The target was the flagellar secretion chaperone FliS, from unclassified Rickettsiales.

Target sequence: MYINKAKAIKKYNNTEISANLTKSSFEIVEAVLIELQRSMEIVSEISIQKKIEEKDRIRRNSNFSKACTAIYALQTSLDFEKGGSIATKLFQVYEFCRKQLIKAFTKKVVEGIKRAISTLNYIIIAWKELNGKNATN

Starting minibinder: NIKERFLKIFKRILEEFKEFLEELYEDFEDFLNDDDDDDDDDDDDKDEIRDDFKDALYNMYENMKKALIKIWKRLFQ

Modelled complex:
Amino acid sequence: MYINKAKAIKKYNNTEISANLTKSSFEIVEAVLIELQRSMEIVSEISIQKKIEEKDRIRRNSNFSKACTAIYALQTSLDFEKGGSIATKLFQVYEFCRKQLIKAFTKKVVEGIKRAISTLNYIIIAWKELNGKNATN
Amino acid sequence: NIKERFLKIFKRILEEFKEFLEELYEDFEDFLNDDDDDDDDDDDDKDEIRDDFKDALYNMYENMKKALIKIWKRLFQ
């Protein structure tokens, strides 16, 4: 077993969960990406409120949890051996999402999370094109 | 024997997820303590944010456990 737990940069080496992505796997990744983006939008929207009511605090915390879980699933699903530089770039985007989520949660600063949401939109479009090609048979 | 193999896999998944949660908490503490004005707010505000973050982490861990139990029930009923 030559998996080393090291710094954040070496985390992408630990995400070699060997699953060749199939057609249904691409649809799962698309769904997780959309859930991540939606959850981040909700966290961003609530975090900028001057006074966060209890129901909104619960909703923010729930969507923060959903977003971070989605990031975990996306990062652990990356195949760096087959994906090469694309997998590395995606890992870095997900790291940016994670850090901006925490910043919005703790500092009520949402400029970065809005940039992350915009970046995710390009990724979602690319994944939809892949699924569209597979869905047409 | 099959049950023992799946228990091993589930325990490993939970341990790796726990490590991810620990990294989330470390990043959170770094952001919380890396304020350029360290006494802008009192310690009660930081404690409230800390409690909220811990609740979010607890929910993540419990939801992962529930997902694994659901898979277990489908496999072994």

Every structure and binding outcome here came from computation, and none was checked by experiment.

## Round 1: L24→Q/F53→Y

We began with L24→Q/F53→Y, which gave a poorer predicted binder than the starting design, our first template. L24, on the binder's first helix, had rested against target C68 and R98, and F53, on the second, against target F64 and F105. Both mutations added polarity, and the variant could not be placed reliably. This round alone could not divide the blame.

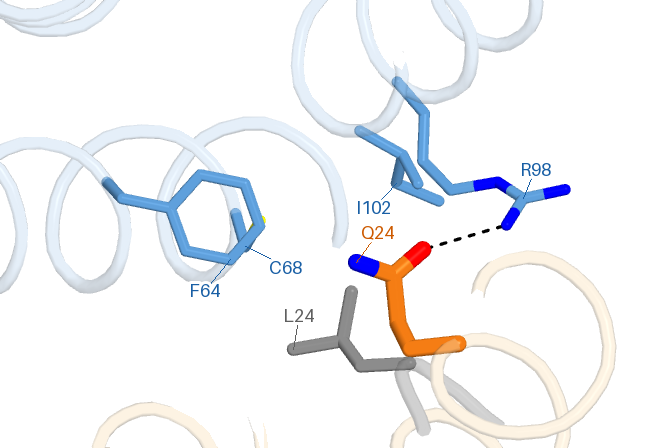
L24→Q near target F64, C68, R98 and I102, with the old side chain gray, the new one orange and target residues blue. Dashes in these pictures mark polar contacts in a single prediction; the text follows the consensus of the predictions, so the two can differ.

## Round 2: E16→F

E16→F left predicted affinity about level, so the template stayed. On the first helix, phenylalanine only grazed target Y72, as glutamate had. Binder I13 gained a backbone hydrogen bond to Y72, without evident benefit.

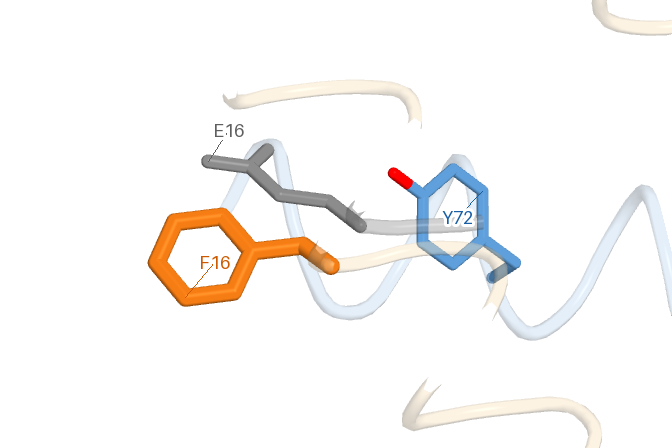
E16→F beside target Y72.

## Round 3: F28→E/F53→D

With F28→E/F53→D, predicted affinity fell sharply. Binder F28 had leaned on target T106, and F53 on target F64 and F105. No trustworthy complex emerged, plausibly because two nonpolar contacts had given way to carboxylates, which are costly to take out of water.

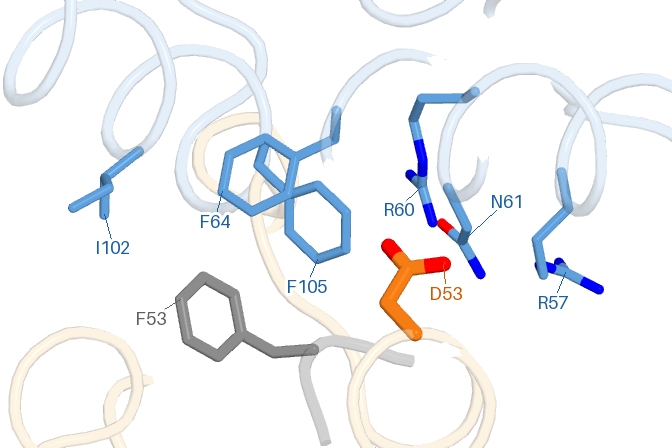
F53→D, overlaid on the template's pose, near target R57, R60, N61, F64, I102 and F105.

## Round 4: F53→Y

F53→Y alone was predicted to bind more weakly, again with an uncertain placement. Tyrosine kept the ring but added a hydroxyl, which may have found no partner beside target F64 and F105. This mutation could thus account for round 1, leaving the effect of Q24 unknown.

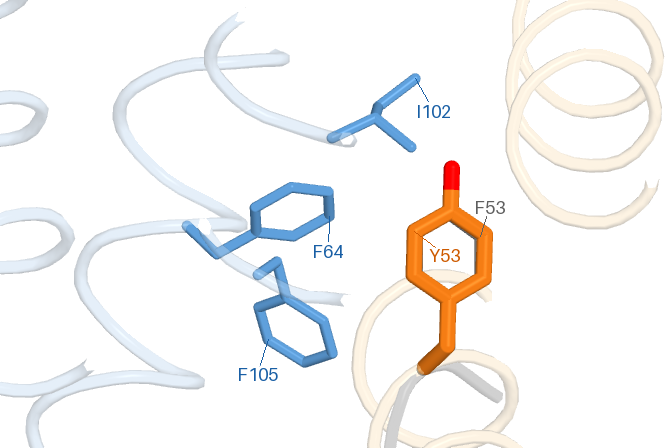
F53→Y beside target F64, I102 and F105.

## Round 5: F20→H

The calculation disfavored F20→H. From the binder's first helix, F20 had reached target C68, Y72 and R98. The smaller, more polar histidine probably covered that surface less well, and no dependable binding mode was found.

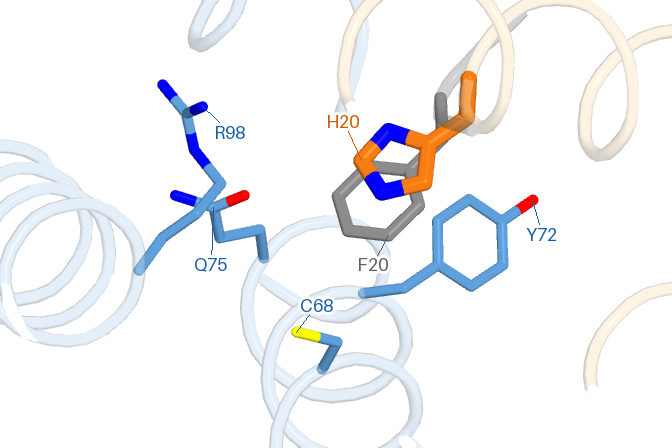
F20→H, overlaid on the template's pose, near target C68, Y72, Q75 and R98.

## Round 6: F17→I

F17→I made a poorer predicted binder. One turn before F20, binder F17 had lain against target Y72, and with isoleucine the complex was unresolved. Since both side chains are hydrophobic, the ring's flat shape or reach was probably what mattered.

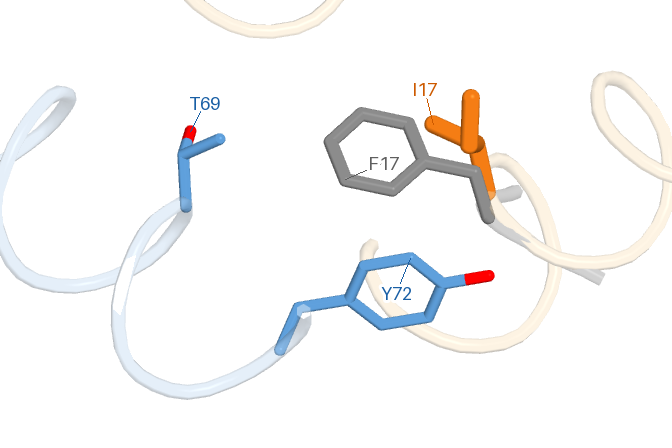
F17→I, overlaid on the template's pose, near target T69 and Y72.

## Round 7: D34→T/D35→E

D34→T/D35→E made little difference to predicted binding and was not kept. In the binder's loop, position 34 lost its faint touch on target K107, while the longer E35 reached that lysine. Binder F31 also picked up target K99, but these rearrangements brought no clear gain.

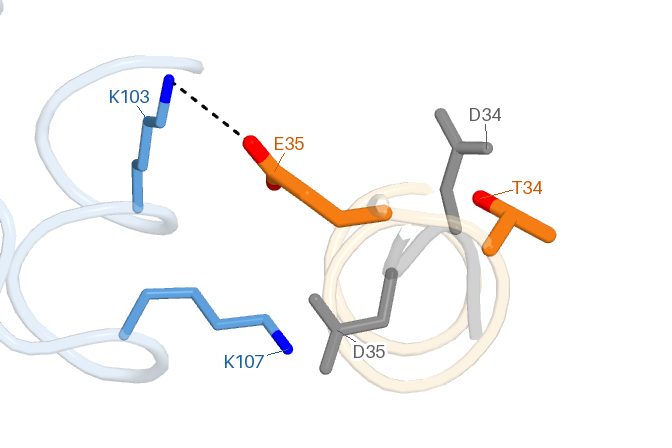
D34→T/D35→E near target K103 and K107.

## Round 8: R12→K

The calculation was essentially indifferent to R12→K, and the template stood. R12, on the binder's first helix, had no lasting contact with the target. Lysine kept the charge and merely brushed target N4, although the pose moved.

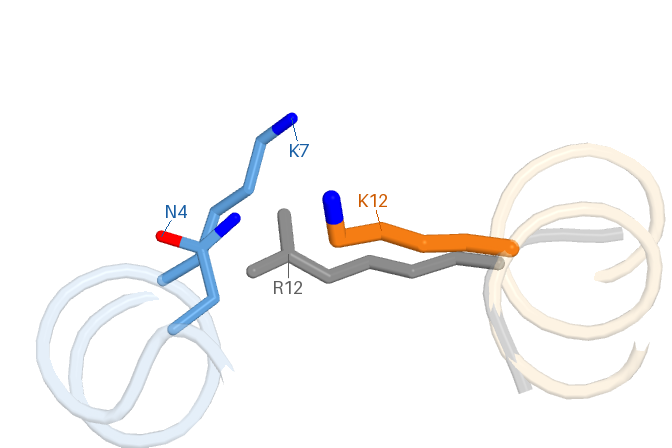
R12→K near target N4 and K7, with the old binder overlaid on the new pose.

## Round 9: E23→D

E23→D was predicted to bind about as well as the template and was set aside. Both acids only skimmed target R98 from the first helix, so shortening the side chain apparently had little to disturb.

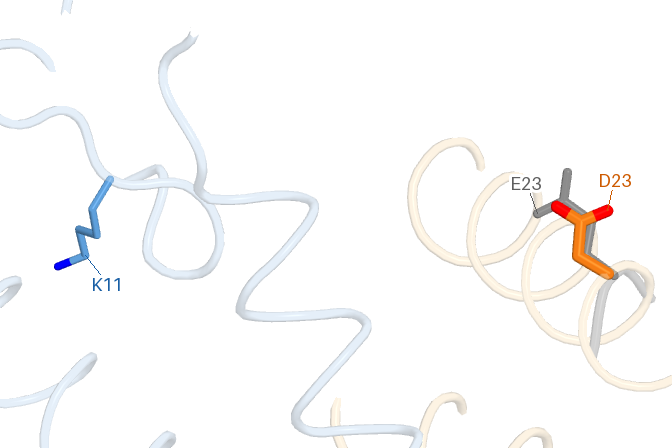
E23→D near target K11.

## Round 10: L24→D

L24→D was predicted to bind more tightly and became the template. Where leucine had packed against target C68 and R98, aspartate formed a salt bridge with R98 and touched target I102. The binder also shifted, bringing its F20 onto target I71 and its F31 and L32 onto target T106. The gain may have come from pairing with the arginine's charge, from the new seating, or both.

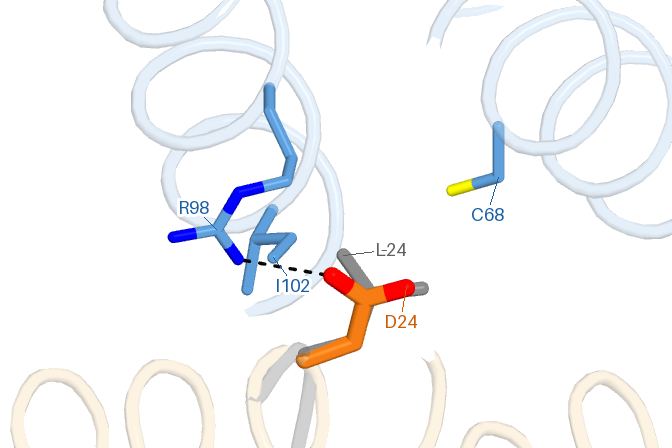
L24→D near target C68, R98 and I102, with the old binder overlaid on the new pose.

## Round 11: A56→V

Predicted affinity rose with A56→V, which joined D24 in the template. On the second helix, alanine had packed only against target F64, whereas valine reached N61, F64 and F105. Its two extra methyl groups probably filled spare room beside the aromatic patch. The pose adjusted again, with binder F28 gaining target I102 and binder F31 leaving target K107.

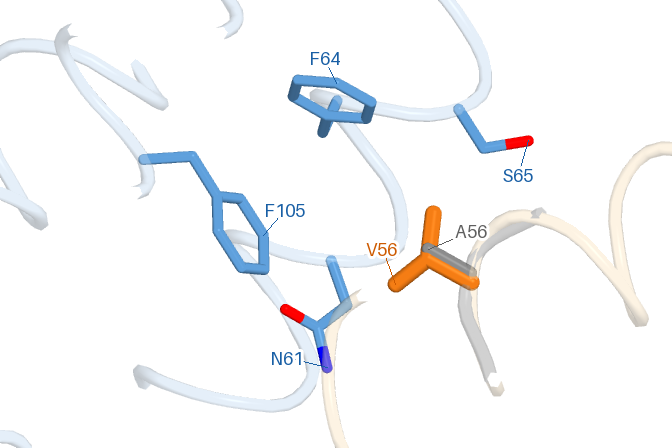
A56→V among target N61, F64, S65 and F105.

## Round 12: D27→E/F53→D

D27→E/F53→D was strongly disfavored by the calculation. Binder D27 had formed a salt bridge with target R98, while lying near the like charge of target E95. Binder F53 had nestled against target F64, I102 and F105. The variant had no reliable pose. As in round 3, aspartate in that nonpolar site was the likely cause, though it was never tested alone.

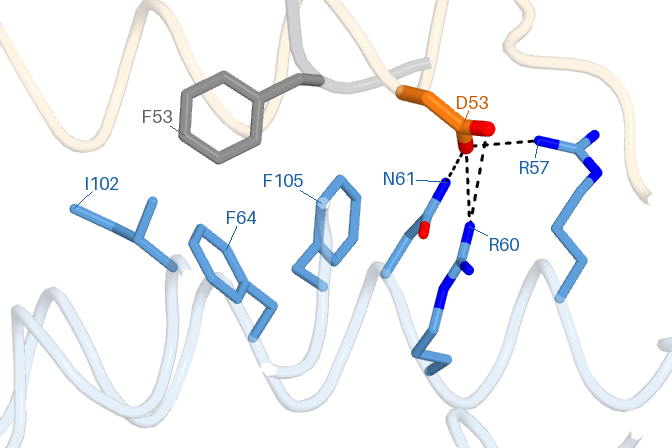
F53→D near target R57, R60, N61, F64, I102 and F105.

## Round 13: F53→R

F53→R gave a much poorer predicted binder. The phenylalanine had fitted against target F64, I102 and F105, and with arginine no convincing complex was found. Together with the tyrosine and aspartate variants, this suggested a site that tolerated polar groups badly, and charges of either sign worst.

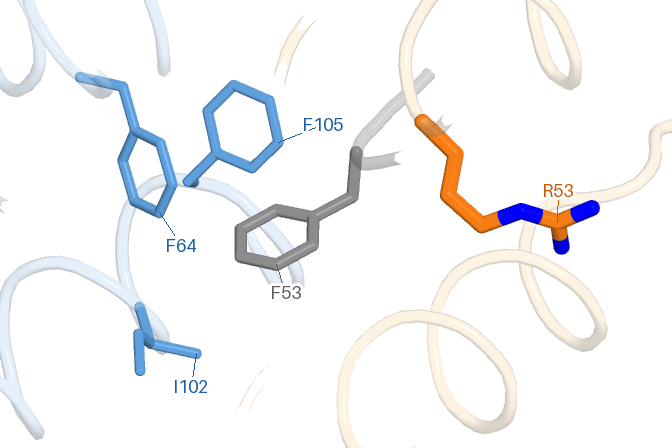
F53→R beside target F64, I102 and F105.

## Round 14: E16→R/D24→S

The calculation favored E16→R/D24→S, and both mutations entered the template. Binder R16 lay against target Y72, which glutamate had hardly reached; arginine often pairs well with aromatic rings. Binder S24 traded the salt bridge to target R98 for a hydrogen bond and gave up target I102. Binder D27 also no longer sat close to target E95, perhaps easing repulsion.

Neither mutation could be credited alone, but a good prediction evidently did not require a charge at position 24.

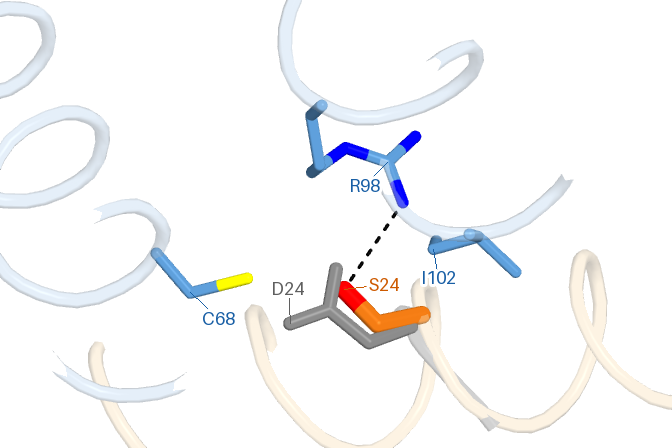
D24→S near target C68, R98 and I102.

## Round 15: F53→M/V56→E

Predicted affinity fell with F53→M/V56→E, and the template stayed. Binder M53 held on to target F64 and F105 but lost I102. Binder E56 kept target N61 and hydrogen-bonded to S65, but left F64. Elsewhere, binder F28 lost target I102 and binder D52 lost packing on target R57, while binder F31 and D34 gained target K107. Thinner cover of the hydrophobic patch may have outweighed the new contacts, with either mutation possibly responsible.

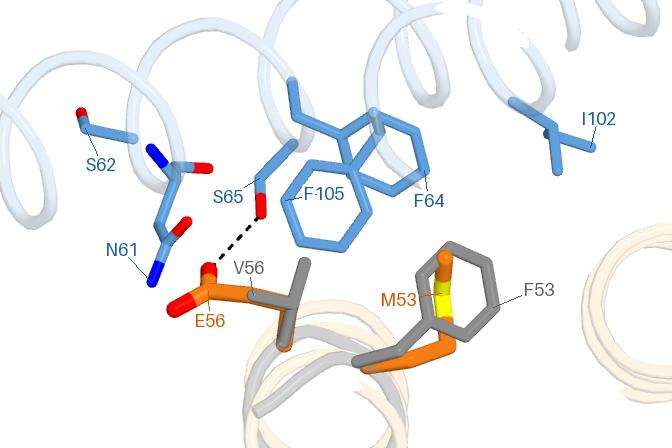
F53→M/V56→E near target N61, S62, F64, S65, I102 and F105.

## Round 16: M60→Y

M60→Y was predicted to bind far more weakly and was dropped. Methionine, on the second helix, had lain against target S65 and C68. Tyrosine packed on C68 and T69 and hydrogen-bonded to the C68 backbone. Binder D52 lost its hydrogen bond to target N61, while binder D27, F31 and I49 gained contacts. These changes did not explain so large a fall, though the rigid ring may have fitted less comfortably than a flexible chain.

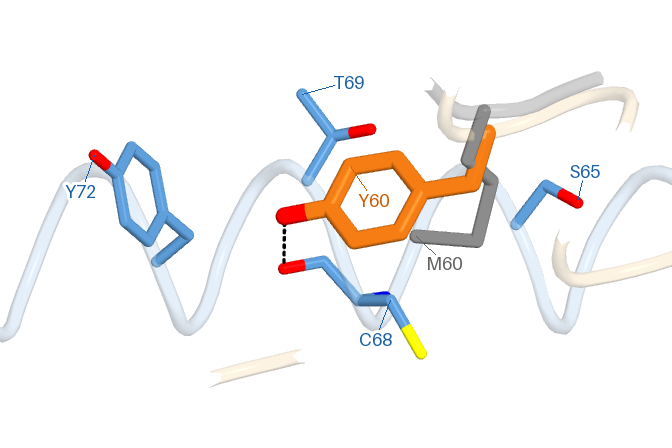
M60→Y near target S65, C68, T69 and Y72.

## What the predictions favored

The best design was the template from round 14, carrying E16→R/L24→S/A56→V. It was a far better predicted binder than the start, with a confidently modelled interface.

Final sequence: NIKERFLKIFKRILERFKEFLEESYEDFEDFLNDDDDDDDDDDDDKDEIRDDFKDVLYNMYENMKKALIKIWKRLFQ

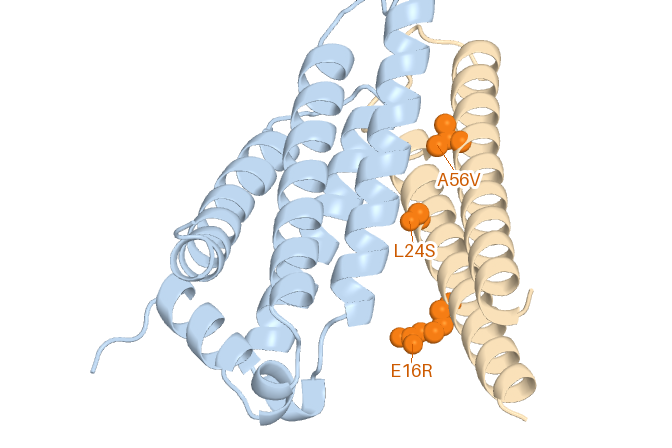
The final complex, with the target pale blue, the binder pale orange and side chains that differ from the start as orange spheres.

The predictions favored nonpolar cover for target F64, I102 and F105, with phenylalanine at binder position 53 and valine at 56. Around target C68 and Y72, they favored phenylalanines at binder 17 and 20 and methionine at 60. At binder 24, facing target R98, they preferred a small polar side chain to leucine: aspartate, or serine when accompanied by arginine at 16.

The modelled interface also rested on binder F28 and F31 over target I102 and T106, and on salt bridges from binder D27 to target R98 and from binder D52 to target R57 and R60, though none of these was mutated alone. The swaps at binder 12, 23, 34 and 35 mattered little.

The calculations argued against isoleucine at binder 17, histidine at 20, tyrosine at 53 or 60 and, above all, a charge at 53.